The target is an ABM domain-containing protein from Venturiales.

Target sequence: MSLDPNSLVYVVAQLKVAPGKLDEVLGGFTEMASKVEAGEPGCLSYQYFYNEKDGELAVFEIYKDMAAVEAHRNSEHFKEATGARSEGLFTEPPKFSILQRKGGFRRF

Starting antibody Fv, numbered sequentially along each chain: VH: QVHLEESGGGLVKPGGSLRLSCVASGFTFSDYDMSWIRQAPGKGLEWLSYIRDEGLLISNADSMKGRFTISRDNARSSLYLQVHSLRVEDTAVYYCARNYLYGGRSYQAGDHWGQGTLVTVSS VL: QSALTQPPSASGTPGQRVTISCSGSSSKIRRMFVHWYQQLPGTAPKLLIYSNNKRASGVPDRFSGSRSGTSASLAISGLRSEDEADYYCAAQNIFLLTSVFGTGTKVTVL

This is the structural model for those sequences.
Amino acid sequence: MSLDPNSLVYVVAQLKVAPGKLDEVLGGFTEMASKVEAGEPGCLSYQYFYNEKDGELAVFEIYKDMAAVEAHRNSEHFKEATGARSEGLFTEPPKFSILQRKGGFRRF
Amino acid sequence: QVHLEESGGGLVKPGGSLRLSCVASGFTFSDYDMSWIRQAPGKGLEWLSYIRDEGLLISNADSMKGRFTISRDNARSSLYLQVHSLRVEDTAVYYCARNYLYGGRSYQAGDHWGQGTLVTVSS
Amino acid sequence: QSALTQPPSASGTPGQRVTISCSGSSSKIRRMFVHWYQQLPGTAPKLLIYSNNKRASGVPDRFSGSRSGTSASLAISGLRSEDEADYYCAAQNIFLLTSVFGTGTKVTVL
């Protein structure tokens, strides 16, 4: 049975990357995305994007429900990424929103 | 014009429970993350709990885990703290605080506080 | 668990500069954003500084914050009698949404 896209939980996060830290940040997200894909069946999509002009990394996440969001936030890989490894990588708190889809389409 | 008013404090015996309330006015309550902080008489500030604006994510101090439950009702512009299994050391003034919001980013930086509600735990 | 460490007191005469430190376990401050509050006797705290060094609305520029490695500092320049209060730092972890206060510093104006 296909999941109803309008019943899912969508998260958009925007992170300000500190000058000179992009490669380290991207390495961390490569590791995070791999662990999420392997260990979090409730996370349906986990993608990150970078705007070089603004120094801003955007993360777009899709979850089955809020329990899956909580599982992500309680995971060891999340705690590792947000602990000592985050030191000096970001200059501001993230903007992040927990959203419900209200319409649109996705071909892929 | 931003106003926060706590209530629900009082005298309670050890092991008892209370429900603290914080009623907000003068701003759009549902736009702001909220926190509870306490201060024992003559002592410093202690962060207790945090809840996001939509009520979907919560964070608690480790020392309060399992005994204190934060919640909010955006339709009533109200924040709550349910406190259980109270101990003498829980005697404090309990504050609600509105967390600063700037540029779409929320800080755990209480930019407005209520006047507090006193909880006294004594046999 | 552990509050951030502040000196219990600090003092100065009118016009002087007073600096209050805020420190934690070795790496805690490096990963967190630090805020500062003033608490006048018998009142709720008032936000002075957020995000290490940004002044809250209406706070005079004689209050300044900084962070260096494992510690944070609040400086009060041009000390005035109305600055006599308790001052608290707080540090937030922006990803885990946790926070912790410092132990507090009583500032006395001599």

Every structure and binding outcome described here comes from computational prediction, not from measurement.

The first trial makes VL S27D and VL L96Q, and under this pair, predicted binding to the target is better. Position 27, in CDR-L1, makes no stable contact before or after. In CDR-L3, VL L96 rests against target F78, whereas glutamine reaches T82, hydrogen bonding to it and to the backbone of target K79. Nearby VL N93 also gains a hydrogen bond to the T82 backbone. An amide can both donate and accept hydrogen bonds, which plausibly suits this helical stretch, although the two substitutions are not separated here. Both are carried forward.

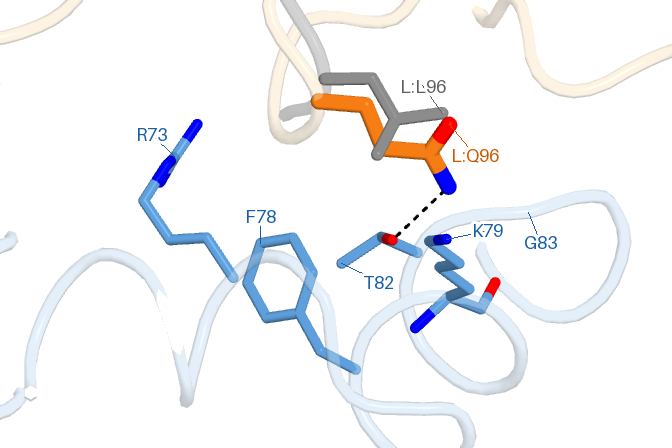
VL L96Q beside target F78, K79 and T82, with the old side chain in gray, the new one in orange and target residues in blue. Only one of the repeated predictions is pictured each time, with dashes for its possible hydrogen bonds; the text goes by what most predictions agree on, which may be fewer bonds.

The next trial is VL Q96T, and predicted affinity is diminished versus the best design so far. Threonine only grazes target R73 and T82. The glutamine's hydrogen bonds to K79 and T82 disappear, as does the one from VL N93. Polarity alone is evidently not enough, and the shorter, branched threonine probably lacks the reach. VL Q96 stays.

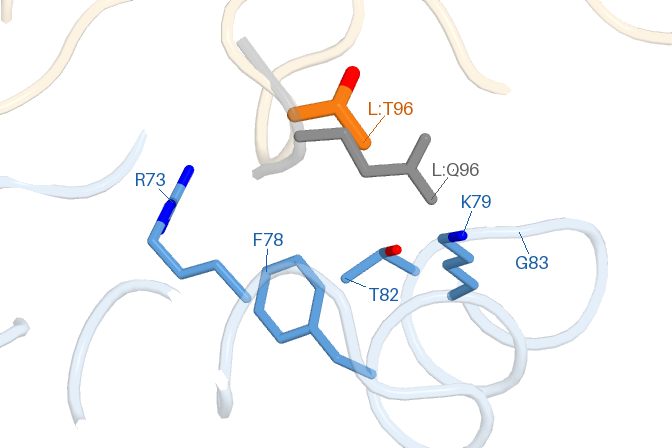
VL Q96T with target R73, K79 and T82.

The modeled complex suggests that VH R52K with VL I29L tightens binding relative to the best design so far. In CDR-H2, lysine does what arginine did, lying against target F96 and hydrogen bonding to its backbone. Position 29, in CDR-L1, has no lasting contact with either side chain. The one addition is that VH L57 touches target M66. These contacts do little to explain the gain, and neither substitution can take the credit alone. Both are kept.

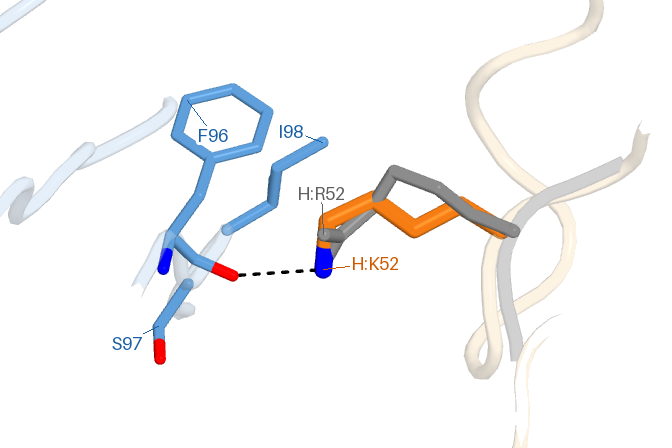
VH R52K next to target F96, S97 and I98.

Under VH K52F and VH R105N, predicted binding is far worse. Phenylalanine still touches target F96, but its ring cannot donate the hydrogen bond. In CDR-H3, VH R105 forms salt bridges with target E56 and E92, hydrogen bonds to the backbones of Q14 and P93, and lies along K16 and K95. Asparagine retains only the P93 hydrogen bond and the K95 contact. Losing a long, charged side chain between these glutamates is a likely cause, though the change at 52 may contribute. Neither is adopted.

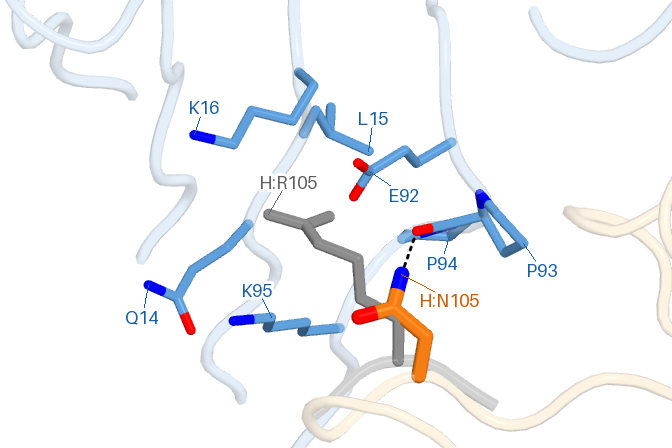
VH R105N among target Q14, K16, E92, P93 and K95.

The following trial tests VL D27S with VL Q96L, and modeled affinity falls below that of the best design so far. This undoes the first trial in the newer background. Serine merely brushes target E87, while leucine returns to F78 and gives up the hydrogen bond to T82. VL N93 loses its bond to T82 as well, and VH R105 loses its salt bridge to target E92, which pairs with VL K54 instead. Together with the threonine result, this supports glutamine at 96. VL D27 and Q96 remain.

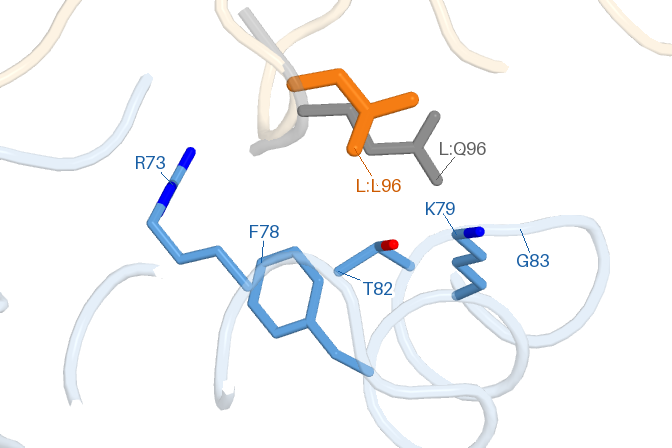
VL Q96L with target F78, K79 and T82.

The modeled complex suggests that VH R105G with VH Y107L greatly loosens binding. Glycine removes the arginine's salt bridges and hydrogen bonds, leaving only faint contact with target P94 and K95. Leucine at 107 sits against target P93, as tyrosine did. VH Y102 picks up contact with target E92 and P93, apparently without compensating. Both large losses so far involve replacing VH R105, which implicates it, although each includes a second substitution. The pair is discarded.

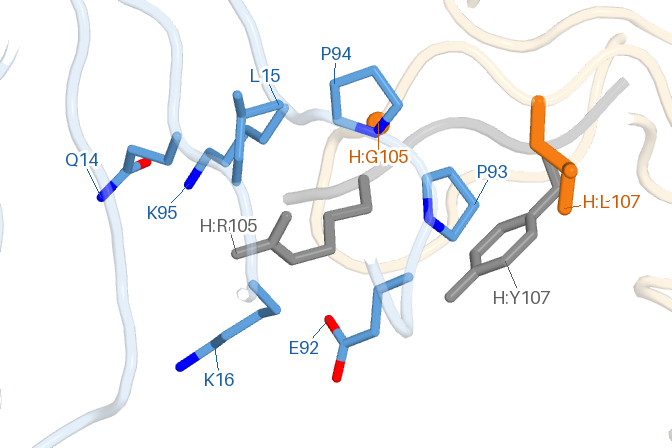
VH R105G and VH Y107L near target Q14, E92, P93, P94 and K95.

Under VH K52P and VH Y107F, binding is predicted to be much worse. Proline makes no stable contact, so the hold of position 52 on target F96 is gone. Phenylalanine at 107 keeps the contact with target P93, while VH L57 loses target M66 and VL N93 loses its bond to T82. Proline restricts the backbone and may distort CDR-H2, but a role for the missing tyrosine hydroxyl cannot be excluded. The design keeps VH K52 and Y107.

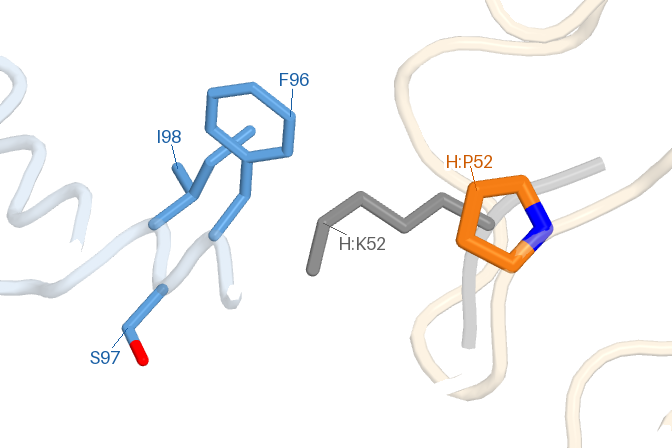
VH K52P beside target F96, S97 and I98.

Next comes VL R31G, and predicted affinity improves over the best design so far. The arginine in CDR-L1 lies against target G83 and A84. With glycine, the loop's own backbone hydrogen bonds to target E87. VL R30 adds contact with A84 and gives up its salt bridge to E87, which the framework residue VL R67 now supplies. Removing a side chain probably lets the loop settle more favorably against this surface. The gain comes despite VH L57 losing target M66 and VL F33 losing target E92. VL G31 is carried forward.

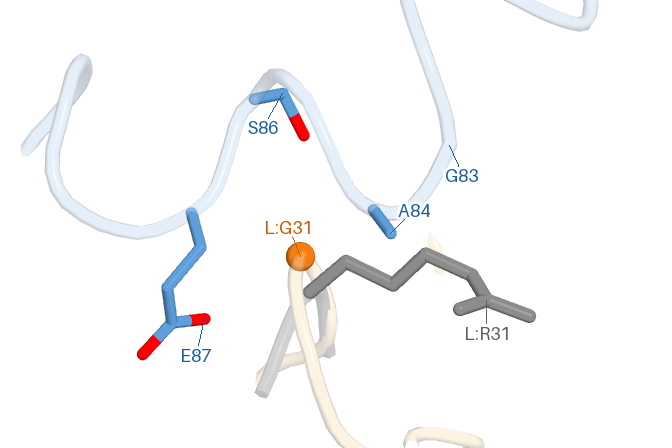
VL R31G with target G83, A84, S86 and E87.

The modeled complex suggests that VL R30E with VL G31A weakens binding. Glutamate at 30 keeps the contact with target A84 but loses E87, whose negative charge would be expected to repel it. Alanine at 31 touches target G83 and S86, and the backbone hydrogen bond to E87 is lost. Either the reversed charge or the added methyl group could be responsible, so the shared lesson is that both positions disengage from E87. Neither substitution is kept.

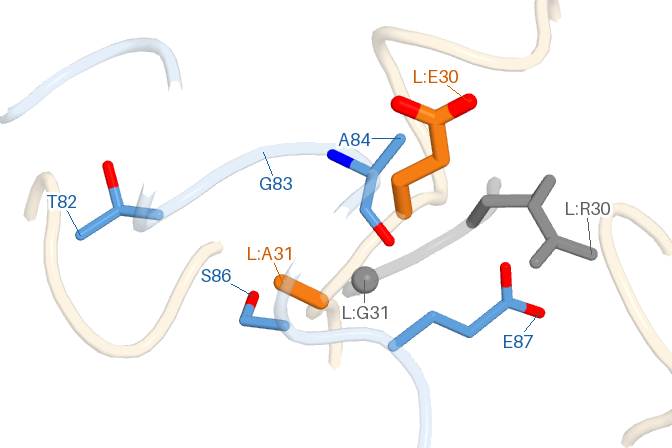
VL R30E and VL G31A alongside target G83, A84, S86 and E87.

Under VH L56M and VL L97F, predicted binding is essentially unaffected. Methionine in CDR-H2 preserves the leucine's contact with target I98 and extends to M66. In CDR-L3, VL L97 only skims target R73, whereas phenylalanine rests against target F96. These look like sensible hydrophobic pairings, yet the added contact brings no clear net benefit. Both leucines stay.

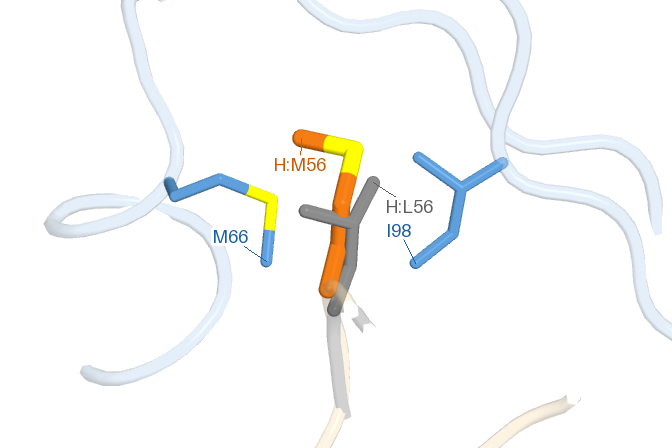
VH L56M with target M66 and I98.

With VH G104Q, modeled affinity is retained from the best design so far. Glycine at this CDR-H3 position hardly meets target K95, while glutamine lies against it. The neighboring VH R105 now also sits close to the positive charge of K95, which could offset any benefit. There seems to be room for a side chain here, but no evident reward, and VH G104 remains.

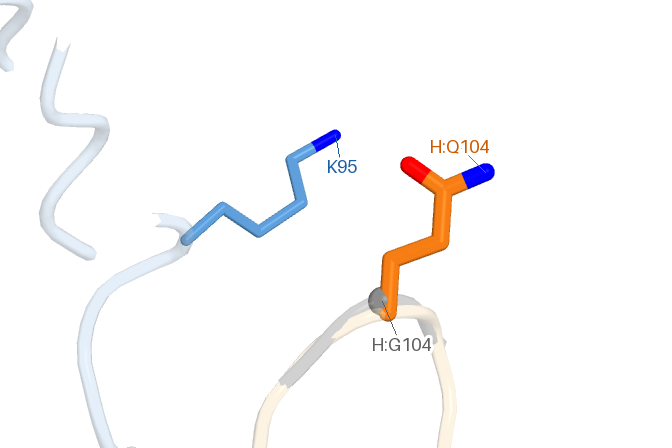
VH G104Q beside target K95.

The modeled complex suggests that VH G104V with VL N93S loosens binding. Valine contacts target K95, as glutamine did, but VH R105 loses its close contact with target K16 and the ring of P93. Serine at 93 has no stable contact, so the asparagine's hydrogen bond to the target T82 backbone is gone. The tolerance for glutamine at 104 makes serine a reasonable suspect, though a branched valine could strain the loop in a way glutamine does not. Both are dropped.

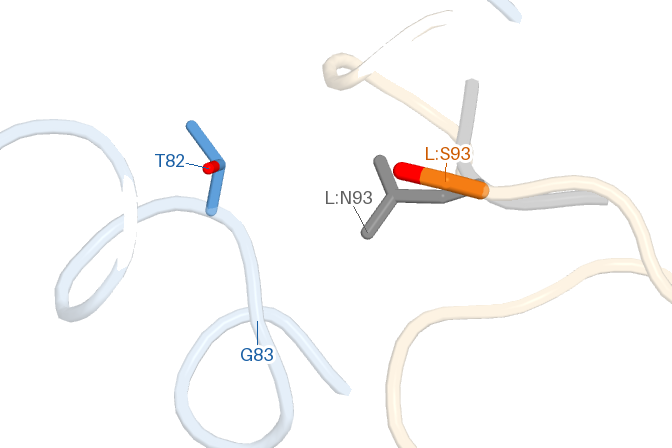
VL N93S near target T82 and G83.

Under VH K52N, predicted binding is about the same. Asparagine gives up both the contact with target F96 and the hydrogen bond to its backbone, and VH L57 loses target R73. The contacts do not explain why this costs so little, but the result suggests that the F96 hydrogen bond is dispensable in this design. The earlier losses involving phenylalanine and proline at 52 may instead reflect their shapes or the substitutions accompanying them. VH K52 stays.

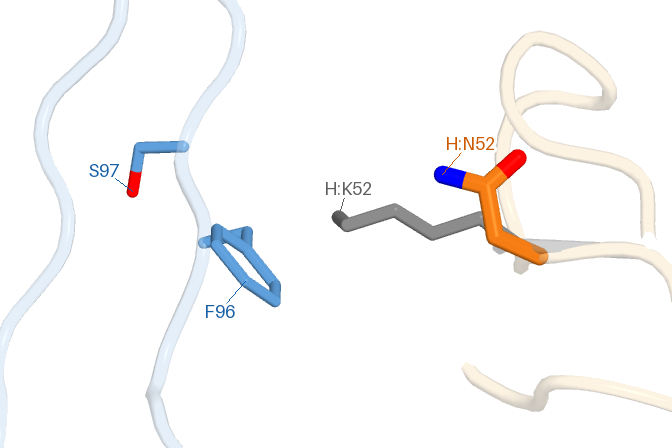
VH K52N with target F96 and S97.

For VL L29Q, predicted affinity stays level with the best design so far. Leucine and glutamine each make only glancing contact with target E87. Exchanging a hydrophobic side chain for a polar one probably matters little because the position is at the margin of the interface. VL L29 is retained.

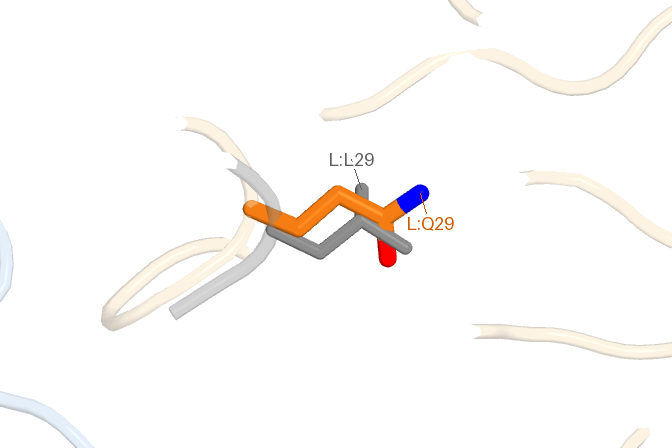
VL L29Q, with no target residue close enough to be drawn.

The modeled complex suggests that VH K52N with VL G31R loosens binding by a large margin. Asparagine again leaves target F96, and this time VH L57 loses F96 as well as R73. Arginine at 31 returns to target G83 and forfeits the backbone hydrogen bond to E87, although VL R30 recovers its salt bridge there. Since VH K52N alone changes little and VL R31G alone helps, the restored arginine is the likelier cause, perhaps compounded by weaker CDR-H2 contact. Neither is adopted.

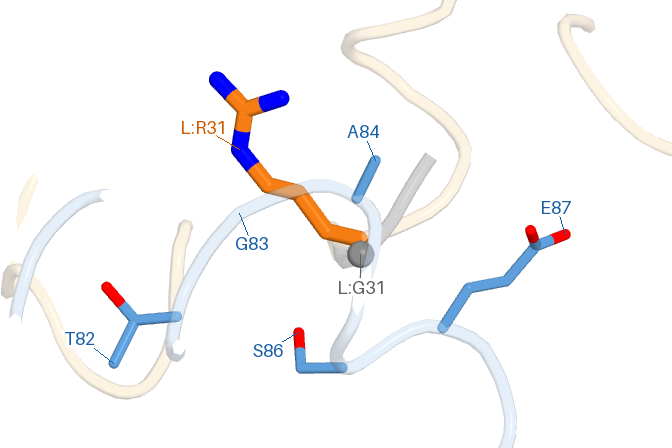
VL G31R with target G83, A84 and E87.

The best design overall carries VH R52K and VL S27D, I29L, R31G and L96Q. It is predicted to bind far better than the start, and its interface is modeled with confidence.

Final sequence: VH: QVHLEESGGGLVKPGGSLRLSCVASGFTFSDYDMSWIRQAPGKGLEWLSYIKDEGLLISNADSMKGRFTISRDNARSSLYLQVHSLRVEDTAVYYCARNYLYGGRSYQAGDHWGQGTLVTVSS VL: QSALTQPPSASGTPGQRVTISCSGSSDKLRGMFVHWYQQLPGTAPKLLIYSNNKRASGVPDRFSGSRSGTSASLAISGLRSEDEADYYCAAQNIFQLTSVFGTGTKVTVL

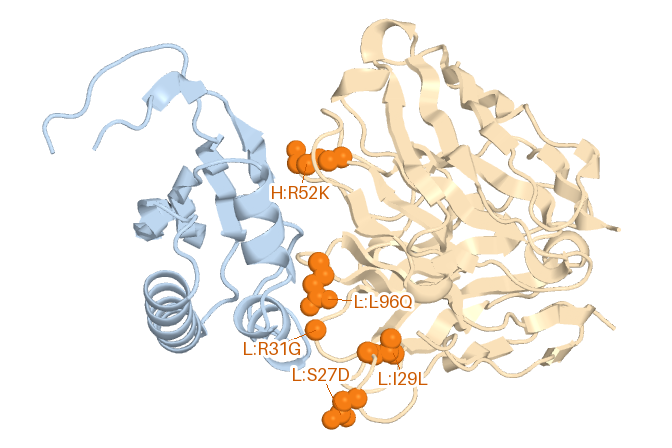
The whole final complex, with the target in pale blue, the binder in pale orange and the side chains that differ from the start as orange spheres.

The predictions favor a binder that meets this target's acidic residues and exposed backbone with well-placed polar groups. Around target K79 and T82, they prefer glutamine at VL 96 to threonine or leucine, with asparagine at VL 93 probably helping. At target E87, they favor glycine at VL 31, leaving the backbone free to hydrogen bond, with arginines nearby at VL 30 and 67. Between target E56 and E92, they point to a long, positively charged side chain, the arginine at VH 105.

Nonpolar contacts fill out the modeled interface. VL F95 lies against target L15, F90 and P94, VL I94 and VH Y107 against P93, VH L56 and L57 against I98, and VL F33 against T91. Several of these positions are never varied, so their ideal side chains are unknown, and adding bulk at VH 56 and VL 97 brings no predicted gain. VH 52 accepts lysine or asparagine, while VL 29 and VH 104 each tolerate glutamine.

The predictions argue against shortening VL Q96 or putting arginine back at VL 31. From paired substitutions, and so with less certainty, they also discourage replacing VH R105, shortening VL N93, placing a negative charge beside target E87, and putting proline or phenylalanine at VH 52.